# Reshaping a nanobody against a MarR-type protein

The starting design was a 122-residue nanobody that sat side-on against its target, an HTH MarR-type domain-containing protein from Actinomycetes.

Target: MCQGGAVSDDDLPFLLLAAGNAVVESVQSAMQAHGFEDIRPAHGFAFVRISGPGCTLVDLAEHMGMTKQSTSTLVAELERKGYVARSPHPLDGRAFLIQLTERGVAATVAATEATSGVVRRWRRELGAGHVEALTADLRVIAREGRVRPTW

Starting design: EVQLQASGGGFVQPGGSLRLSCAASGATFSNSLLGWFRQAPGKEREFVSAIDGDDPDTHYYADSVKGRFTISRDNSKNTVYLQMNSLRAEDTATYYCAWLRLGRYGGGKLYWGQGTQVTVSS

Here is the predicted structure of the unmutated complex.
């Protein structure tokens, strides 16, 4: 670990991880205050795809970039926690439709509010123009568009 | 710029009805959830109801309001409604409409309207 020297460009990947962890901690603290314990970034990413009319397990696995087995485990966890429910798919009798419950919708709104709060703090600390530039740069760096949260 | 204007609050006796409206301007509702939250004095804001911006048959209700409240959308007026029937004293709160647009990376943008007061008292 470098000590006593200037921060270098080689530190940037680790600063991104540290910033990501700080976001997760801030959002989890806010979510817990609203009664939504144990919500992780992977859950929020899943909720994006499940919201609205819902999706199948195959759809969700493609969205998450995960195997069907890993996705099934995630869905079972969310169902046990009361955030999603399965029902027979209206157009395919062999598939289940995964949809948010009302608790899942409330959790999604709370998570969005918490993440927006983090960004508002950054806008105050860094300035809106710097946050816009940072966002644009990150869109280029993350251009494949897949979020694979390990949390 | 998205703006949400909530209206329709008022004073009503227990068992009465009110209809809240939330008119949106500055955006289309595609890929969004639209809904209502409420906050009574000294209490946390709580979820009431939501409807999908694209599919009006996809809707959600808190257990405390199921069977009494109906959410709907009028596409021609870009407006979401909350029909509140069989009102009770515990429904007294400031009601806020909310618009949630979900982002590609799991983030989103949440817009709130100004509150409209609902008071249920004899």
């Amino acid at each position: 670990m470098c000590q006593g020297g200037a921060v270098s460009d080689d530190d940037l990947p680790f600063l991104l991880l540290a910033a990501g962890n700080a976001v997760v901690e801030s959002v989890q603290s806010a979510m817990q205050a609203h009664g939504f314990e144990d919500i992780r970034p992977a859950h929020g990413f899943a909720f994006v795809r499940i919201s609205g009319p819902g999706c199948t397990l195959v759809d969700l696995a493609e969205h998450m970039g995960m195997t069907k087995q890993s996705t099934s485990t995630l869905v079972a966890e969310l169902e046990r926690k009361g955030y999603v429910a399965r029902s027979p798919h209206p157009l395919d009798g062999r598939a289940f439709l995964i949809q948010l419950t009302e608790r899942g919708v409330a959790a999604t709104v709370a998570a969005t509010e918490a993440t927006s709060g983090v960004v508002r703090r950054w806008r105050r600390e860094l300035g809106a123009g710097h946050v816009e530039a940072l966002t644009a740069d990150l869109r280029v760096i993350a251009r494949e568009g897949r979020v694979r949260p390990t949390w | 710029e998205v703006q949400l204007q909530a209206s329709g609050g008022g004073f009503v006796q227990p068992g009465g009805s009110l209809r809240l409206s939330c008119a949106a301007s500055g955006a289309t509702f595609s890929n969004s959830l639209l809904g209502w939250f409420r906050q009574a004095p000294g209490k946390e804001r709580e979820f009431v109801s939501a409807i999908d911006g694209d599919d009006p048959d996809t809707h959600y209700y808190a257990d405390s309001v199921k069977g009494r409240f109906t959410i709907s959308r009028d596409n021609s007026k870009n407006t979401v409604y909350l029909q509140m029937n069989s009102l009770r004293a515990e429904d007294t709160a400031t009601y806020y409409c909310a618009w949630l647009r979900l982002g590609r990376y799991g983030g989103g943008k949440l817009y709130w309207g100004q509150g409209t007061q609902v008071t249920v008292s004899s």

Numbering is sequential along each chain, rather than by an antibody scheme. The binder's framework residues Phe37, Phe47, Tyr60 and Trp112, with Leu100 and Leu110 of CDR3, lay along the target helix bearing Val105, Val109 and Thr112. Framework Lys66 and Arg45 formed salt bridges with the target's Glu102 and Glu113, respectively. CDR2 rested on the target's Gly52, while CDR3 also reached the target's Val48 and Val147.

Every structure and outcome here is a computed prediction, not a laboratory measurement.

## Variant 1

Asp55Glu + Leu110Tyr was predicted to bind worse than the starting design, which remained the working design. Asp55 in CDR2 had only grazed the target's Pro53, whereas Leu110 had nestled against the target's Val109, Thr112 and Glu113. A tyrosine ring may have been too bulky there, but the variant could not be placed reliably, leaving the cause open.

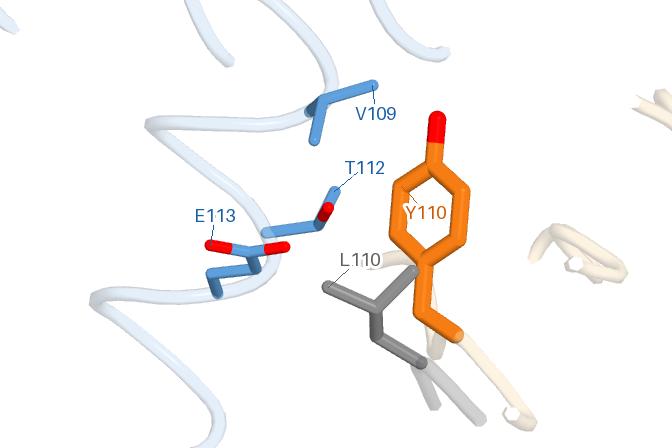
Leu110Tyr beside the target's Val109, Thr112 and Glu113, with the old side chain gray, the new one orange and target residues blue. The close-ups each come from a single predicted structure, whose polar contacts are dashed; the text goes by what most predictions agree on, which may be fewer bonds.

## Variant 2

Gly103Tyr + Arg104Pro, both in CDR3, was predicted to destabilize the complex and was dropped. Gly103 had brushed the target's Val48, and Arg104 the target's Phe45, Glu144 and Gly145. No dependable binding geometry emerged. Removing a flexible glycine and adding a proline next door may have restricted the loop's shape.

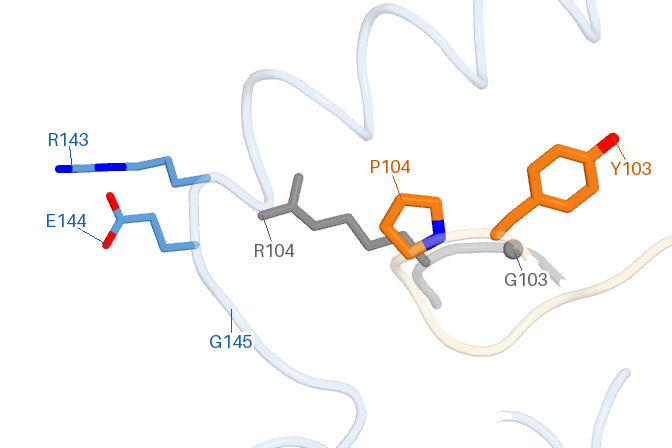
Gly103Tyr + Arg104Pro near the target's Arg143, Glu144 and Gly145.

## Variant 3

With Thr58Val + Leu100Lys + Tyr105Ile, the nanobody was predicted to bind far worse, so the working design stood. Each original residue had met the target: Thr58 at Gly52, Leu100 at Thr108, Val109 and Thr112, and Tyr105 at Val147. The variant's placement was too uncertain to show which change mattered.

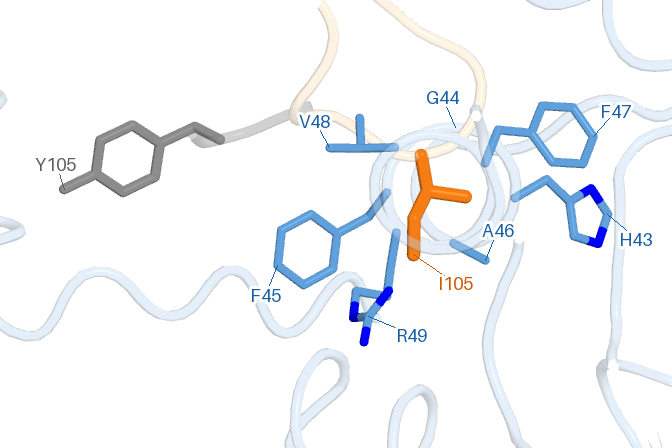
Tyr105Ile, with the variant laid onto the earlier design's pose, beside target residues His43 to Arg49.

## Variant 4

Asp52Gln + Leu102Tyr left predicted binding about the same and was not kept. Gln52 in CDR2 still leaned on the target's Gly52 and added hydrogen bonds to the target backbone at Ser51 and Gly52. Tyr102 in CDR3 traded leucine's contact with the target's Val48 for packing and backbone hydrogen bonding at the target's Ser51. Losses elsewhere may have cancelled these gains, as binder Thr58 left target Gly52 and binder Tyr60 left target Thr101.

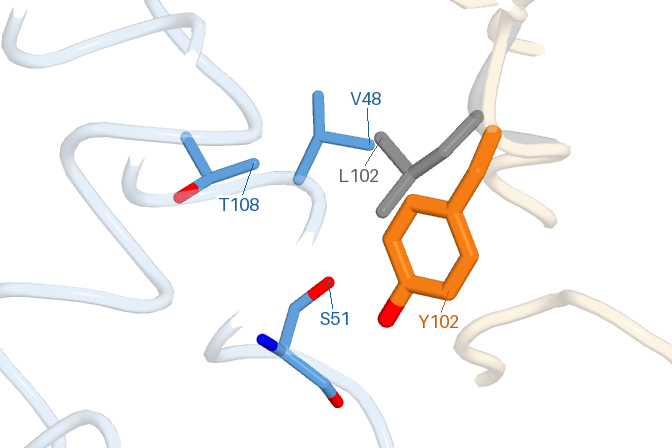
Leu102Tyr among the target's Val48, Ser51 and Thr108.

## Variant 5

Asp55Asn + Arg104Glu was predicted to stabilize the complex and became the working design. Where Arg104 had merely skimmed the surface, Glu104 formed a salt bridge with the target's Arg139. Asn55 had no persistent contact, so the charge reversal seemed the likelier cause, though it was not tested alone.

The binder also gained packing from Asn31, Leu102 and Tyr105 onto the target's Pro53, Arg49 and Ala142, respectively. It gave up its Arg45 salt bridge and the packing of Asp52 and Thr58 against the target's Gly52.

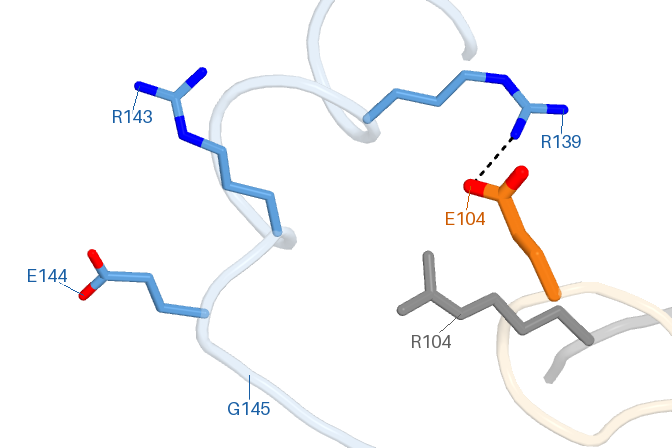
Arg104Glu with the target's Arg139, Arg143, Glu144 and Gly145.

## Variant 6

Leu34Met + Leu100Lys was predicted to bind far worse than the new working design and was discarded. Leu34 in CDR1 had made no lasting target contact, while Leu100 had rested on the target's Thr112. The variant found no convincing pose, so an indirect effect of methionine could not be separated from a direct effect of lysine.

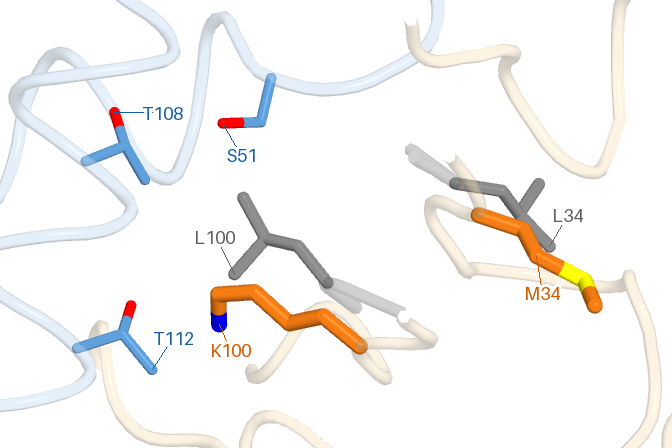
Leu34Met + Leu100Lys, shown with the target's Ser51, Thr108 and Thr112.

## Variant 7

Leu34Met + Leu100Lys + Leu102Phe was predicted to destabilize the complex severely and was set aside. Yet Lys100 lay against the target's Thr108 and Thr112 and hydrogen-bonded to the latter, which leucine's side chain could not do. Phe102 covered the target's Val48, Ser51 and Thr108, where leucine had met Val48 and Arg49. Binder Asn31 did leave the target's Pro53, but the contacts did not explain so large a setback.

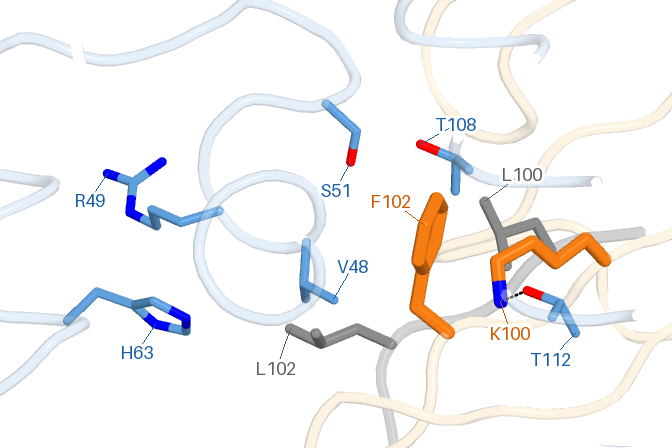
Leu100Lys + Leu102Phe facing the target's Val48, Ser51, Thr108 and Thr112.

## Variant 8

Leu100Lys + Arg101Glu + Leu102Phe was predicted to bind better, and all three CDR3 swaps were carried forward. Lys100 and Phe102 made the same contacts as in variant 7, and binder Arg45 regained its salt bridge with the target's Glu113. Lysine plausibly suited the threonine patch by offering both a hydrocarbon stem and a polar tip.

This variant differed from variant 7 only in keeping Leu34 and carrying Glu101, and neither position steadily touched the target. Met34 may have been harmful, Glu101 helpful, or both, perhaps through loop shape or overall charge.

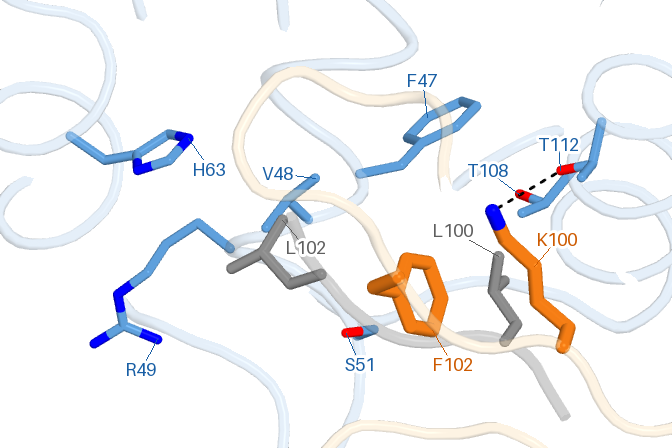
Leu100Lys + Leu102Phe with the target's Phe47, Val48, Ser51, Thr108 and Thr112.

## Variant 9

For Asp52Ala + Lys100Leu the prediction was worse binding, and the working design was unchanged. Asp52 had by now settled back against the target's Gly52, hydrogen-bonding to its backbone, whereas alanine only brushed the target's Ser51. Leucine at binder position 100 still met the target's Thr112 but lost the hydrogen bond and the reach to Thr108. Binder Leu33 and Leu110 also lost packing along that helix. Either swap could have been responsible.

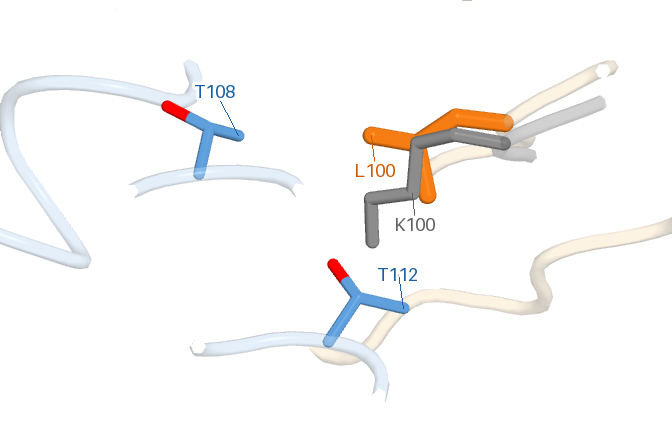
Lys100Leu beside the target's Thr108 and Thr112.

## Variant 10

Asp52Ser + Asp57Asn, both in CDR2, was predicted to stabilize the complex and entered the working design. Ser52 gave up aspartate's hold on the target's Gly52 and scarcely reached Ser51, while position 57 had no regular contact before or after.

The gains lay with their neighbours. Binder Asp54 settled onto the target's Gly52 and Pro53, and binder Asn55 hydrogen-bonded to the Gly52 backbone. Framework Asp63 also no longer sat close to the like-charged target Glu102. Removing two carboxylates may have let this acidic loop relax into a closer fit.

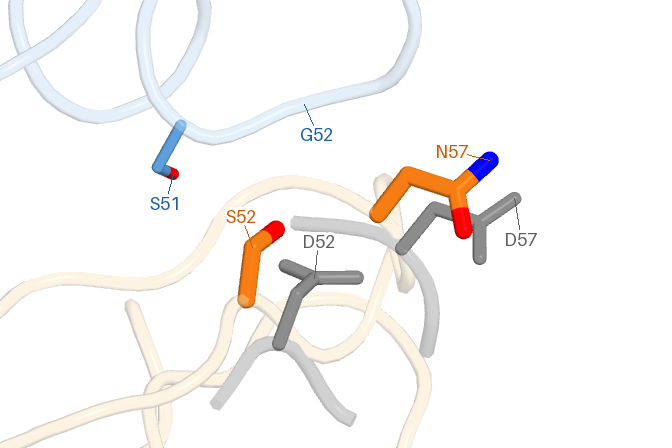
Asp52Ser + Asp57Asn near the target's Ser51 and Gly52.

## Variant 11

Asn31Phe + Gly103Arg was predicted to bind far worse and was not adopted. Asn31 in CDR1 and Gly103 in CDR3 had both lightly touched the target's Val48, and neither larger replacement found a stable partner. The damage appeared indirect: binder Asp54 and Asn55 lost their contacts with the target's Gly52, and binder Asp63 again approached the target's Glu102.

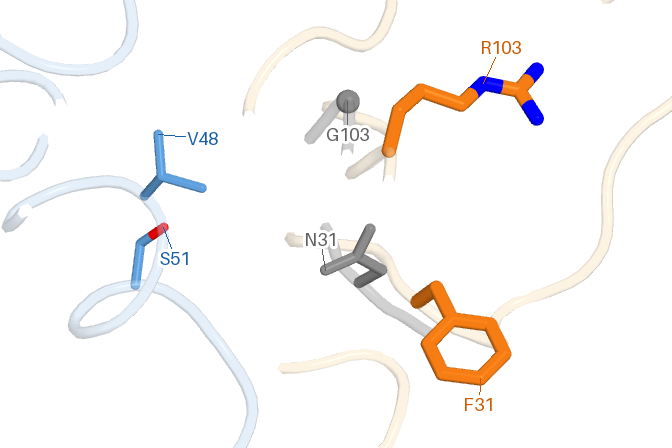
Asn31Phe + Gly103Arg with the target's Val48 and Ser51.

## Variant 12

Ala50Val + Gly103Leu + Tyr105Arg brought a large predicted destabilization and was abandoned. Ala50 in CDR2 and Gly103 had grazed the target's Val105 and Val48, respectively, and Tyr105 had lain against the target's Val147. The new contacts could not be assigned with confidence. Every replacement of Gly103 had now accompanied a loss, suggesting a need for its small size or flexibility, although it was never changed alone.

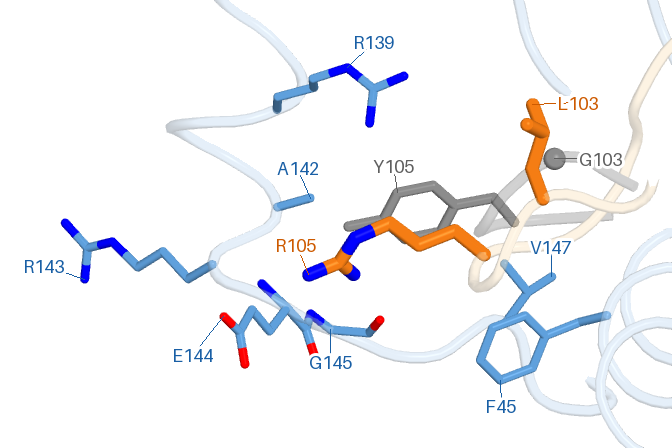
Gly103Leu + Tyr105Arg, with the variant laid onto the earlier design's pose, near the target's Phe45, Arg139, Ala142 and Val147.

## Variant 13

The nanobody carrying Asp54Gly + Tyr105His + Gly106Tyr was predicted to bind far worse and was dropped. Binder Gly54 retained only faint contact with the target's Gly52 and Pro53. In CDR3, His105 replaced tyrosine's packing with a main-chain hydrogen bond to the target's Val147. Tyr106 engaged the target's Ala142 and Val147, whereas glycine had skirted Gly44, Phe45 and Val48.

The whole binder shifted, losing its Arg45 salt bridge and the grip of its Leu33 and Phe47 on the target's Val105. New contacts along the helix evidently did not compensate.

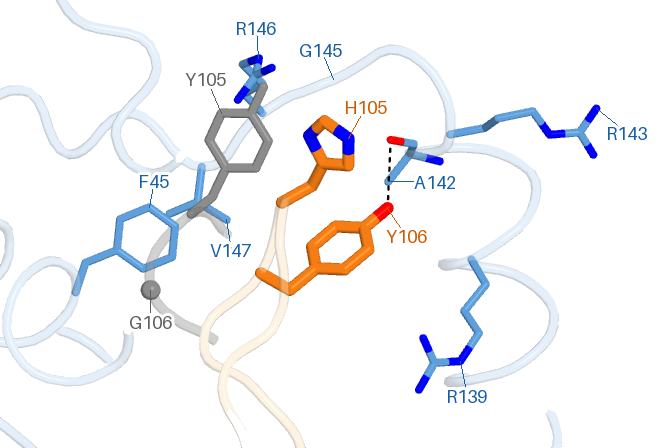
Tyr105His + Gly106Tyr, with the old binder laid onto the new pose, beside the target's Phe45, Ala142 and Val147.

## Variant 14

Asn55Leu + Tyr105Thr + Gly106Trp was predicted to destabilize the complex greatly, so the working design stayed. Leucine could not reproduce Asn55's hydrogen bonds to the target backbone at Gly52 and Gly54, and Thr105 no longer covered the target's Val147. Trp106 did find new packing on the target's Val27, Pro41 and Gly44, but this apparently counted for less than what CDR2 and CDR3 had surrendered.

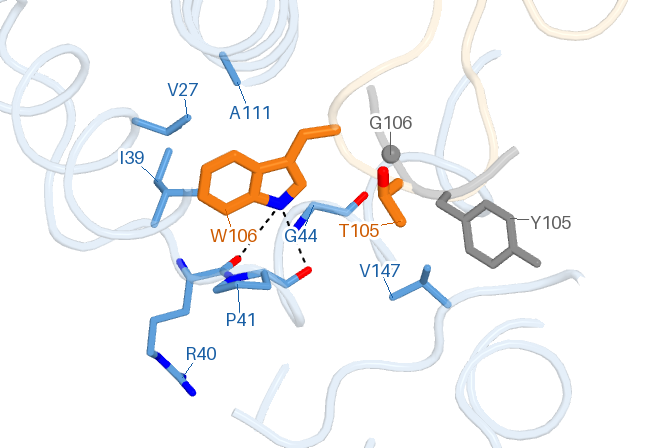
Tyr105Thr + Gly106Trp among the target's Val27, Pro41, Gly44 and Val147.

## Variant 15

Asn31Val + Gly106Glu made predicted binding far worse and was discarded. Val31 lost asparagine's light touch on the target, and Glu106 only skimmed the target's Val48 and His63, with no salt bridge to offset its charge. Binder Asp54 and Asn55 again let go of the target's Gly52. Like variants 13 and 14, this hinted that binder position 106 was best left as glycine, though none isolated it.

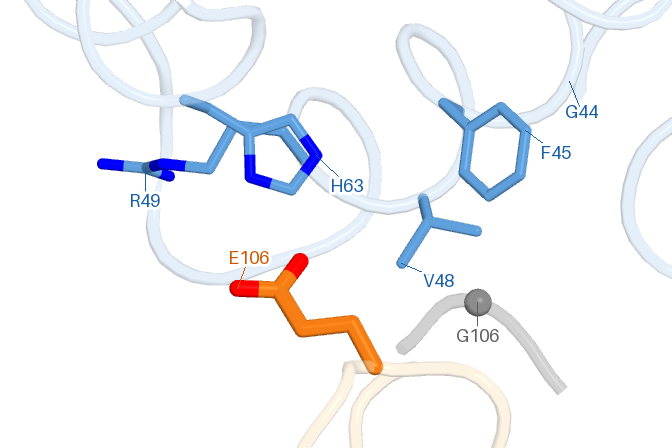
Gly106Glu near the target's Gly44, Phe45, Val48, Arg49 and His63.

## Variant 16

Lys100Leu + Glu104Ser was predicted to bind far worse and was not kept. Leucine again forfeited the contact with the target's Thr108 and the hydrogen bond to Thr112, while serine could not replace the salt bridge to the target's Arg139. CDR2 also loosened at the target's Gly52. The result supported a role for these polar CDR3 contacts without separating their contributions.

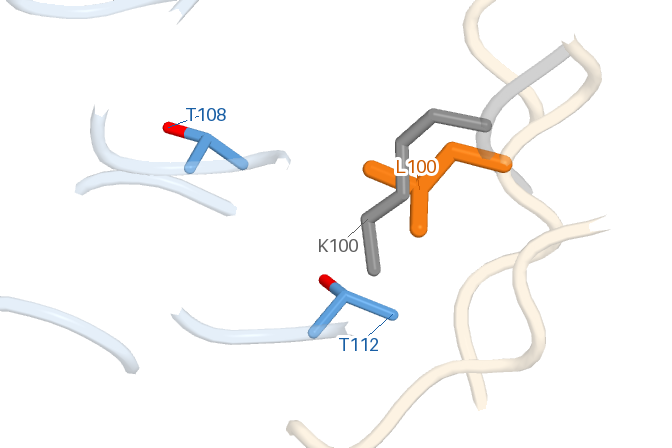
Lys100Leu against the target's Thr108 and Thr112.

## The best design

Variant 10 was the overall best and was predicted to bind far better than the start, with a confidently modelled interface. It carried Asp52Ser + Asp55Asn + Asp57Asn + Leu100Lys + Arg101Glu + Leu102Phe + Arg104Glu.

Final design: EVQLQASGGGFVQPGGSLRLSCAASGATFSNSLLGWFRQAPGKEREFVSAISGDNPNTHYYADSVKGRFTISRDNSKNTVYLQMNSLRAEDTATYYCAWKEFGEYGGGKLYWGQGTQVTVSS

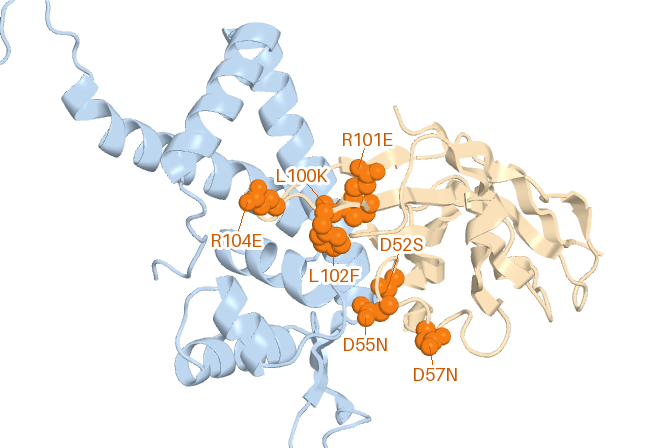
The final complex, with the target pale blue, the binder pale orange and side chains that differ from the start as orange spheres.

## What this target wants

The predictions favored a hydrophobic face over the target helix around Val105 and Val109, supplied by binder Leu33, Phe37, Phe47, Tyr60, Leu110 and Trp112, with binder Arg45 pairing with the target's Glu113.

In CDR3 they favored lysine at 100 for the target's Thr108 and Thr112, phenylalanine at 102 for its Phe47 and Val48 patch, an acid at 104 for its Arg139, and tyrosine at 105 for its Val147. Lys100 succeeded only alongside Glu101 and Phe102, with Leu34 intact. The preferred CDR2 was less acidic, with Asp54 resting on the target's Gly52 loop and Asn55 hydrogen-bonding to that backbone.

Because swaps always came in groups, these preferences belong to combinations. With that caution, the predictions favored keeping binder Gly103 and Gly106, avoiding bulky or charged replacements there, and declining new contacts that cost the binder its hold on the target's helix or Gly52 loop.